# Designing an antibody Fv against a bacterial nucleotidyltransferase domain protein

The target was a bacterial nucleotidyltransferase domain protein.

Target sequence: MEFGLKRIDLEYIIKTIEKFPEIEKAIIFGSRAKGNYKPGSDIDIAIYGEKINFDIVSKLHSNLEEKGPMPYFFDVVDVTHINHKELKEHIERVGKIIYSRIG

Starting Fv: VH: EVQLVQSGAEVKKPGASVKVSCKASGYTFADYYIHWVRQAPGQGLEWIGGIYPGYGLTFYRRKFQGRVTMTADTSTSTVYMELSSLRSEDTAVYYCARDYEEEKTGFAYWGQGTLVTVSS VL: DVQVTQSPSSLSASVGDRVTITCRSSQSDGGFIGYNTQSWYLHKPGKAPQLLIYEASNRASGVPDRFSGSGSGTDFTLTISSLQPEDFATYYCQQSQLGTSTFGQGTKVEIK

Structure prediction before any mutation:
Amino acid sequence: MEFGLKRIDLEYIIKTIEKFPEIEKAIIFGSRAKGNYKPGSDIDIAIYGEKINFDIVSKLHSNLEEKGPMPYFFDVVDVTHINHKELKEHIERVGKIIYSRIG
Amino acid sequence: EVQLVQSGAEVKKPGASVKVSCKASGYTFADYYIHWVRQAPGQGLEWIGGIYPGYGLTFYRRKFQGRVTMTADTSTSTVYMELSSLRSEDTAVYYCARDYEEEKTGFAYWGQGTLVTVSS
Amino acid sequence: DVQVTQSPSSLSASVGDRVTITCRSSQSDGGFIGYNTQSWYLHKPGKAPQLLIYEASNRASGVPDRFSGSGSGTDFTLTISSLQPEDFATYYCQQSQLGTSTFGQGTKVEIK
């Protein structure tokens, strides 16, 4: 079970991300990507795309956490537009790609 | 015992729509994908799409995007596949199928097939 | 969409022969996160397809020992160790990604 997630839950996450044409790539990072998660750990998702804005981040988060059927909390980060070198390096080092529009 | 029972054969004209049903029994309907696969005469198997009733989650092969809709009725444990703007090349036997186990892909259970004929 | 190609498209063999069918996909079954799976099916005219192998190498319930699957990544193999008369059929591989699935074009196995 990759990331400690059921296949169906991961499929739901990916399908939800796919609804946003502004998102070009998505990455799971944090404890679930490193393998040191606990059952209640958040699902940390980094998204990439030049057209991503705060409304896209907020809508994706809402669709996953509030409207979705899953019992998890989500953290959604717009990597393209943040100015946080250490976080970007962490995501590049430990993150695992789960979605790509071209891939 | 897992069973998938499909609706009967259909004859349609080009441009029409067809809606095929697949009634499931013998398992927890909400917890498994139901997939649709067709075989046109002289052709191989072609995956059309699938629906996970518990989440209302659908996936369609790109070729069918915009022409196919899959829905599920949990009160009757029935999945429907509707294909619109029919063409003669849509003539095929249509199957519903279920995965082997909840977390394992592999279509272990199949309906009996529904012949859809599209002719002028 | 993933492209899935089987080889050969058809073959003729005798009862008792060892038969090998290969399946190649345009993308690794590992995808981005390793949730891809690969399956093999037997299909006879007038009947629903029958699952033979799931997750590349596991025999489905009731499938005889002579059927085995192997491989990983983009390359998979179905082997029939000793072909029987009832094995005359068309065989399909299937590559499943997260949310999508693709069948190969089929391999028709004819008994000489």

Every structure and effect described here was computed, and none comes from a binding measurement.

## Around target R7 and the helix face

The first variant, heavy-chain T105P + light-chain Y35P (numbered sequentially along each chain), was predicted to strengthen binding and became the parent sequence. Heavy-chain P105 rested against target R7, which threonine had only grazed. Light-chain P35 kept contact with target E2 but gave up tyrosine's other contacts. Nearby, light-chain G31 gained a backbone hydrogen bond to target S100, and light-chain F32 moved onto target I14 and K15. Proline restricts the backbone and may have favored this arrangement, though neither substitution was tested alone.

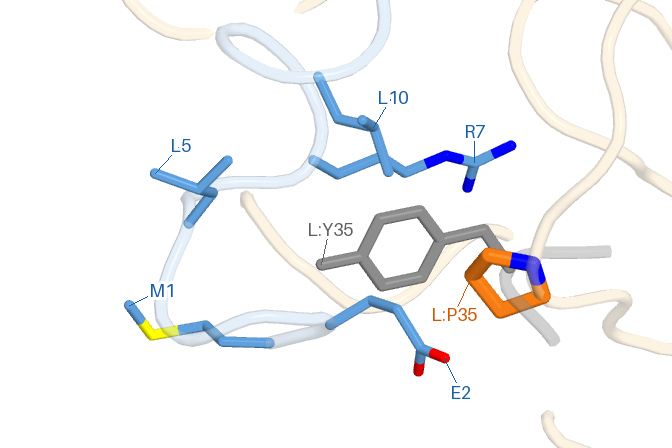
Light-chain Y35P near target E2, L5, R7 and L10, with the old side chain gray, the new one orange and target residues blue. The close-ups each come from a single predicted structure, whose polar contacts are dashed; the description keeps to bonds found in a majority of the models.

Heavy-chain Y55A + L57T + T58M + light-chain G31H gave far lower predicted affinity. No reliable pose emerged to explain why. In the parent sequence, heavy-chain Y55 and L57 together covered target I8, E11, Y12 and K15, so shrinking both plausibly removed useful packing.

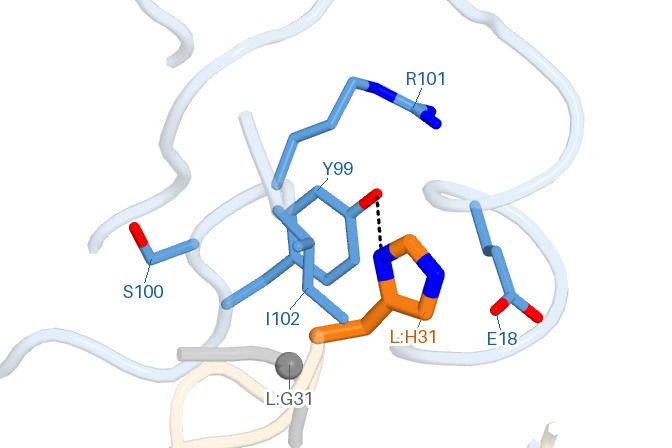
Light-chain G31H beside target E18, Y99 and S100.

Heavy-chain L57F + E103D was expected to hurt. Phenylalanine traded contact with target E11 for I8, while the shorter aspartate still bonded to the target R7 backbone but no longer lay against K6. Heavy-chain Y55 also lost its hydrogen bond to target D9. Either substitution could have been responsible.

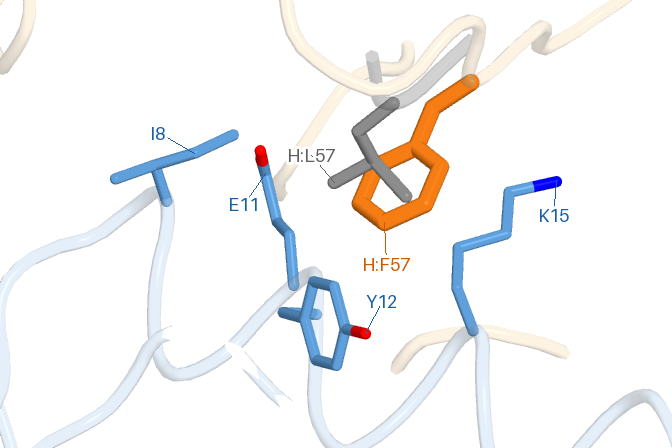
Heavy-chain L57F with target I8, E11, Y12 and K15.

With light-chain Q97G alone, the modelled interaction got stronger, and this variant became the parent sequence. Glutamine had only brushed target E11, whereas glycine made a backbone hydrogen bond to target R7. Glycine's conformational freedom probably let the main chain turn toward the arginine, so removing a side chain added an interaction.

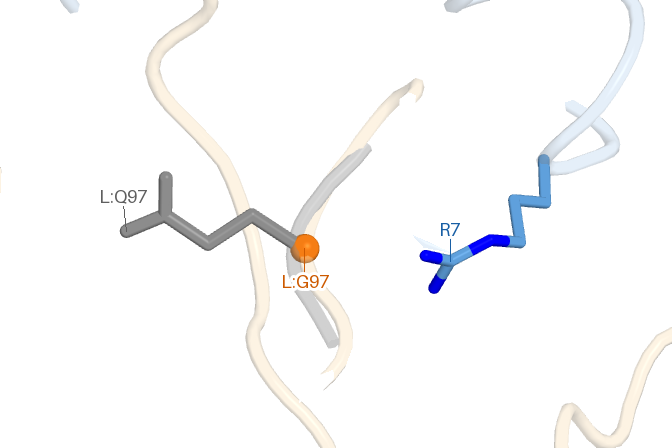
Light-chain Q97G next to target R7.

Heavy-chain L57W + light-chain D29V + P35H + G97W was predicted to weaken binding greatly. The pose shifted, none of the new light-chain residues held a steady contact, and light-chain backbone bonds to target R7 and S100 disappeared. Heavy-chain W57 reached target I8 but left E11 and K15. The added bulk may not have fitted the earlier pose.

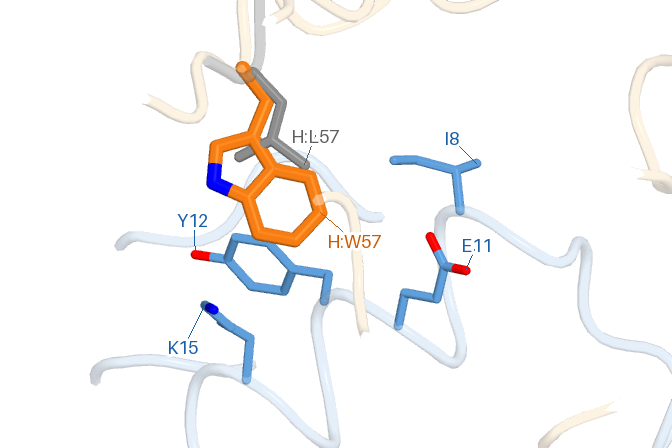
Heavy-chain L57W near target I8, E11, Y12 and K15, with the old binder laid onto the new pose.

## The target strand and the helix's acidic residues

Predicted affinity was lower for heavy-chain P105R + light-chain I33T + G34L + G97Q. Arginine formed a salt bridge with target E11 but put positive charge beside target R7. Threonine lost isoleucine's packing along target I97 to Y99 and its backbone bond to I98, and leucine found no lasting partner. Restoring glutamine also undid the backbone bond to target R7.

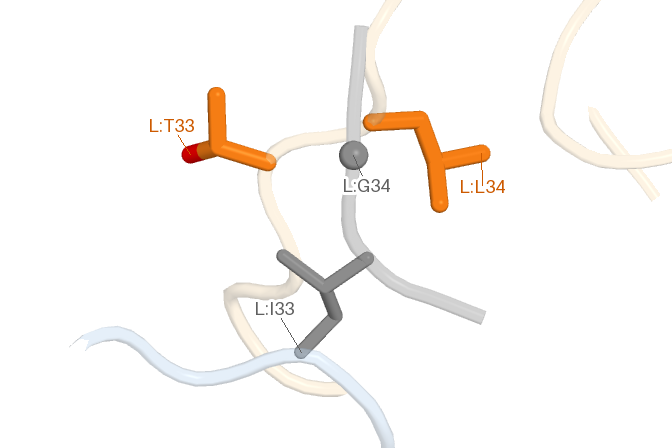
Light-chain I33T + G34L, with the old binder laid onto the new pose and no target residue close enough to draw.

Heavy-chain Y33F + Y55N made the modelled interaction much weaker. Phenylalanine kept the ring contacts but lacked the hydroxyl that had bonded to target E11. Asparagine scarcely reached target I8 and Y12, and the bond to target D9 was gone. Tyrosine probably suited this surface because it could both cover nonpolar atoms and donate a hydrogen bond to a carboxylate.

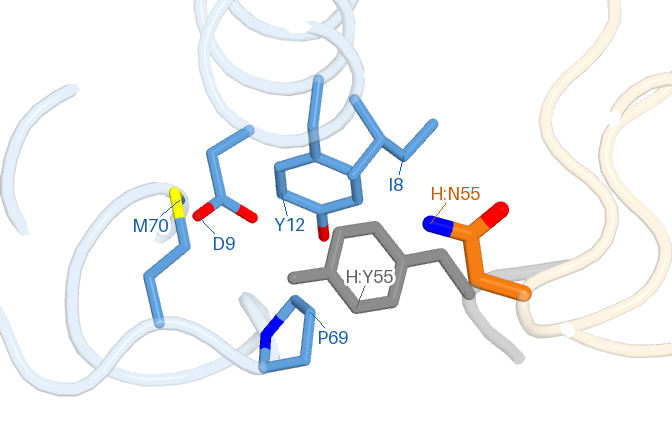
Heavy-chain Y55N among target I8, D9, Y12 and P69.

Light-chain G31R was expected to hurt. It kept the backbone bond to target S100 and added a salt bridge with target E18, but light-chain F32 and I33 lost contact with target K15 and Y99, respectively. The new charge pair apparently did not repay the disturbance to the loop.

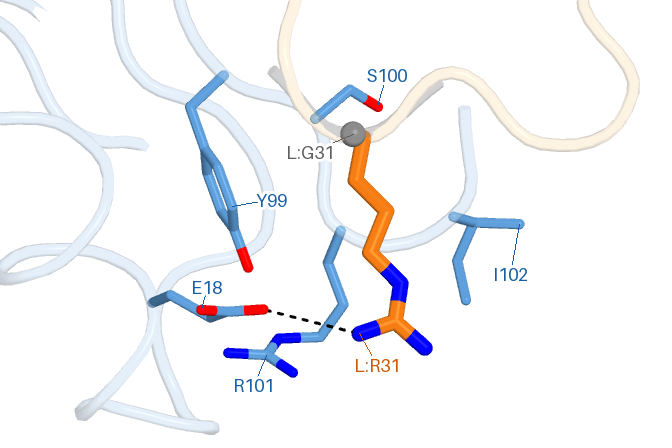
Light-chain G31R beside target E18, Y99 and S100.

For heavy-chain F59Y + light-chain G31L, predicted affinity fell. Tyrosine replaced packing against target E11 with a bond to its backbone. Leucine settled against target E2, F3 and I98 and lost the S100 bond, while light-chain F32 left target K15 and E18. As with arginine, a side chain at light-chain position 31 seemed to disrupt its neighbors.

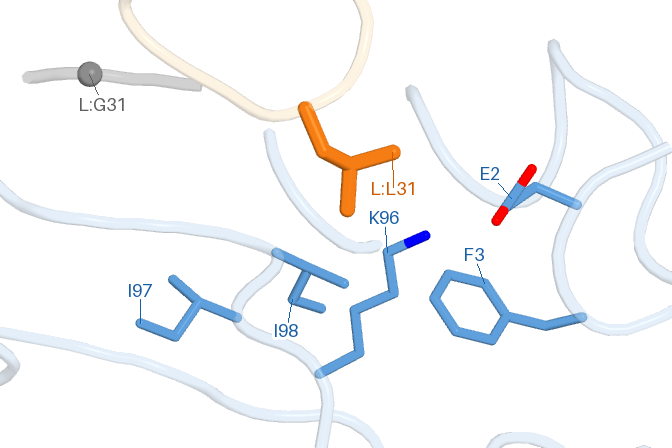
Light-chain G31L near target E2, F3 and I98, with the old binder laid onto the new pose.

## Beside target K6 and I8

Heavy-chain Y52H left predicted affinity about the same, and the parent sequence was retained. Histidine lay against target I8 as tyrosine had, suggesting that either ring could serve. Contacts elsewhere were both gained and lost.

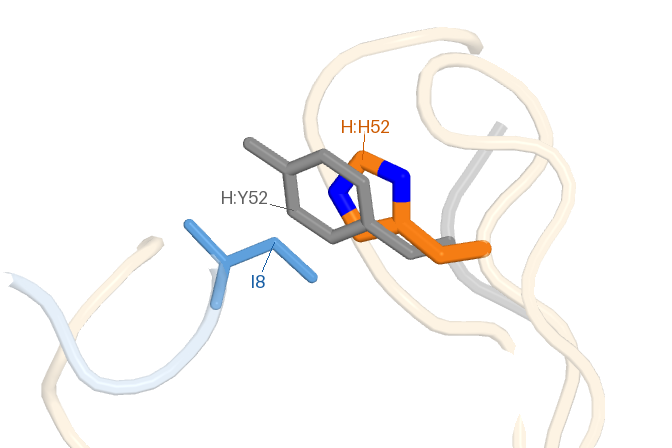
Heavy-chain Y52H against target I8.

Heavy-chain E102P made little difference to the modelled interaction and was not adopted. Glutamate had only skimmed target K6, and proline made no steady contact, so there was probably little to lose.

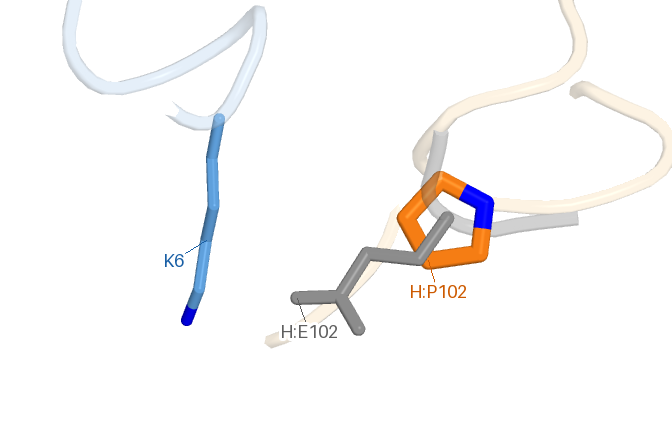
Heavy-chain E102P near target K6.

## The light-chain loops and heavy-chain CDR3

Heavy-chain E103W + light-chain G31L + F32L + L98R was predicted to weaken binding sharply. Light-chain L98 had nestled against target R7, L10 and E11, a site probably ill suited to another positive charge, and arginine lost those contacts. Tryptophan lost glutamate's bond to the target R7 backbone. The pose shifted, and the backbone bonds to target I98 and S100 broke.

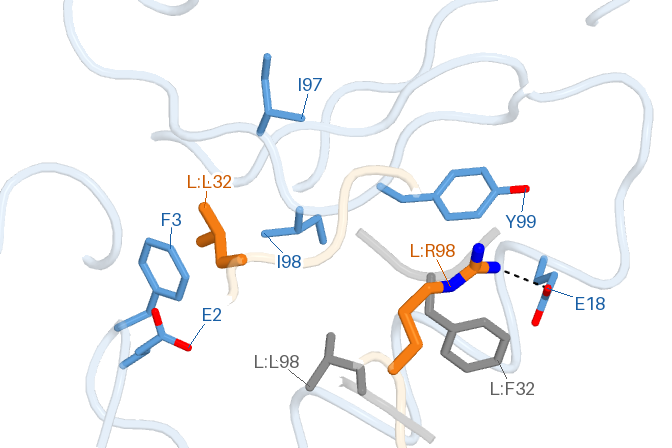
Light-chain F32L + L98R near target E18, I97, I98 and Y99, with the old binder laid onto the new pose.

With heavy-chain E102R + light-chain F32W + I33L + G99P, predicted affinity was far lower. Arginine hardly met the target, tryptophan shifted toward target L10 and I98, and leucine retained only target I97. Proline lost glycine's backbone bond to target E11, plausibly because it has no amide hydrogen to donate.

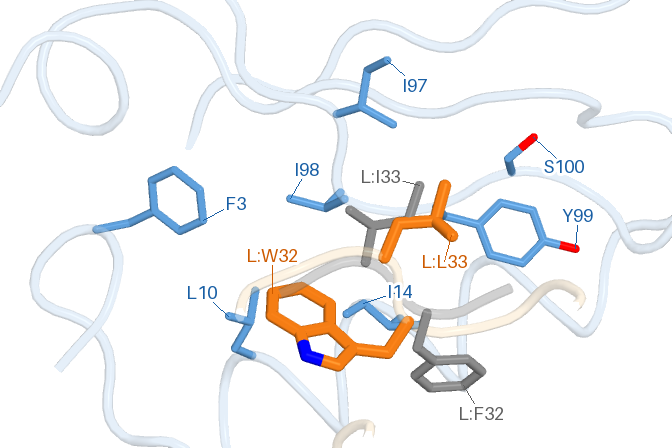
Light-chain F32W + I33L among target L10, I14, I97 and I98.

Heavy-chain Y33W + P105E + light-chain G31L + F32Y was expected to hurt considerably. Glutamate gained a salt bridge with target R7, but tryptophan lost the hydrogen bond to target E11. Light-chain Y32 sat by target E2, F3 and K96, away from the helix, and the backbone bonds to target I98 and S100 vanished. That rearrangement may again have reflected the loss of light-chain G31.

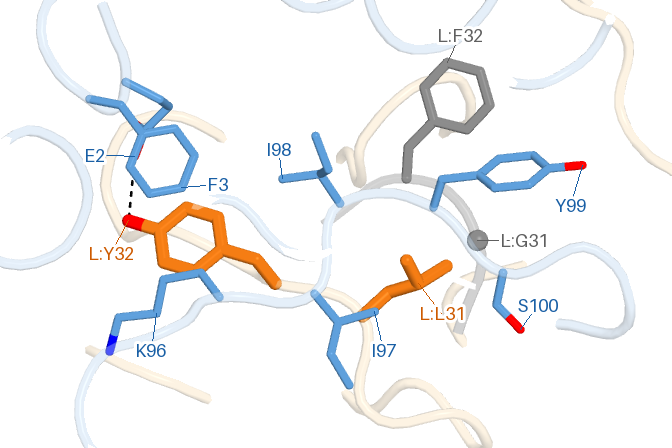
Light-chain F32Y + G31L near target E2, F3, K96 and I97, with the old binder laid onto the new pose.

Heavy-chain E103Y alone weakened the modelled interaction. Tyrosine still touched target K6 but lost both the packing against target R7 and the bond to its backbone. A carboxylate is well suited to the exposed amides at the start of a helix, which likely explains the preference for glutamate.

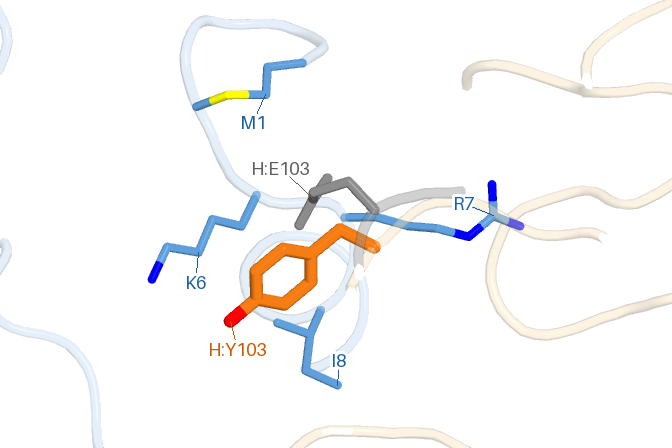
Heavy-chain E103Y beside target K6, R7 and I8.

Heavy-chain Y33N + P105Q + light-chain G97Q + L98N lowered predicted affinity steeply. Heavy-chain Q105 still lay against target R7, but light-chain Q97 lost the backbone bond to it. Both asparagines made only glancing contact with the helix, probably being too short or polar to replace tyrosine and leucine.

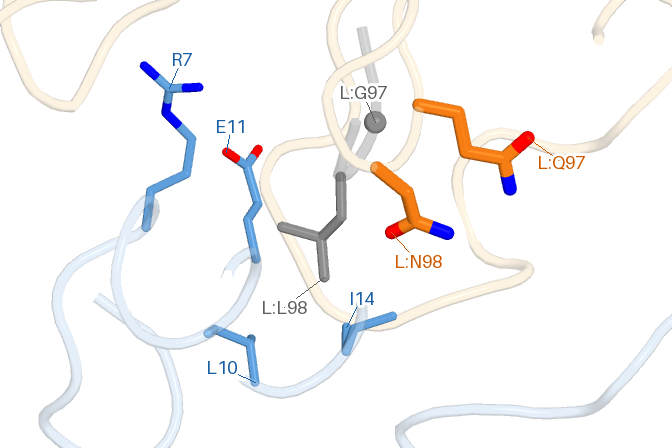
Light-chain L98N + G97Q with target R7, L10, E11 and I14.

Heavy-chain Y100L was expected neither to help nor to hurt, and the parent sequence stayed. Neither side chain made steady contact with the target, a reminder that a CDR residue need not belong to the interface.

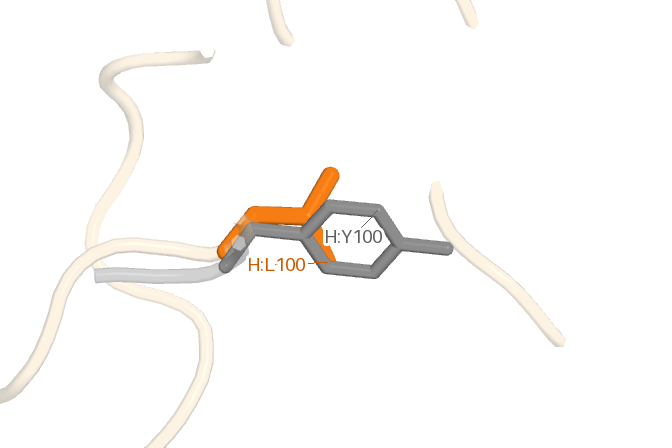
Heavy-chain Y100L, with no target residue close enough to draw.

Heavy-chain Y52H + E102P + light-chain F32Y + N36T was predicted to strengthen binding and was kept. With light-chain G31 present, the new tyrosine stayed on target I14, E18 and Y99 and added a hydrogen bond to E18. Heavy-chain E103 gained a bond to the target I8 backbone, while light-chain position 36 remained out of steady contact. Both heavy-chain substitutions had been neutral alone, making light-chain F32Y a plausible contributor, although no variant isolated it.

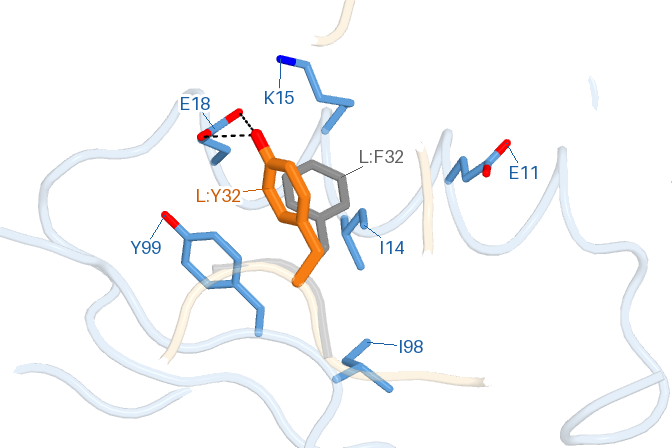
Light-chain F32Y among target I14, K15, E18 and Y99.

## The whole interface

This last variant was the best overall, with far higher predicted affinity than the starting Fv. It carried heavy-chain Y52H + E102P + T105P + light-chain F32Y + Y35P + N36T + Q97G.

Final Fv: VH: EVQLVQSGAEVKKPGASVKVSCKASGYTFADYYIHWVRQAPGQGLEWIGGIHPGYGLTFYRRKFQGRVTMTADTSTSTVYMELSSLRSEDTAVYYCARDYEPEKPGFAYWGQGTLVTVSS VL: DVQVTQSPSSLSASVGDRVTITCRSSQSDGGYIGPTTQSWYLHKPGKAPQLLIYEASNRASGVPDRFSGSGSGTDFTLTISSLQPEDFATYYCQQSGLGTSTFGQGTKVEIK

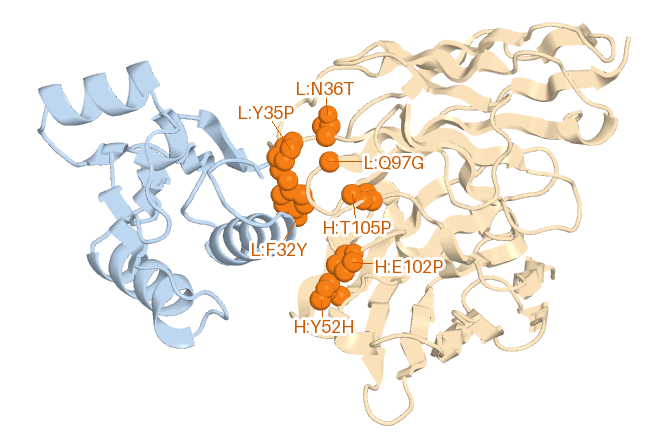
The final complex, with the target pale blue, the binder pale orange and side chains that differ from the start as orange spheres.

Along the target helix, the predictions favored rings that both packed and donated hydrogen bonds: heavy-chain Y33 and Y55 and light-chain Y32, facing target E11, D9 and E18, respectively. They also favored leucines at heavy-chain 57 and light-chain 98, glutamate at heavy-chain 103 and proline at heavy-chain 105, while heavy-chain 52 accepted tyrosine or histidine. Many of these preferences were inferred from combined substitutions.

For backbone bonding, the predictions favored glycines at light-chain 31, 97 and 99, reaching target S100, R7 and E11, with light-chain I33 lying along the target strand. They argued against adding side chains at those glycines, enlarging heavy-chain L57, or swapping packing residues for small polar ones. No variant that gained a salt bridge while losing existing contacts had higher predicted affinity.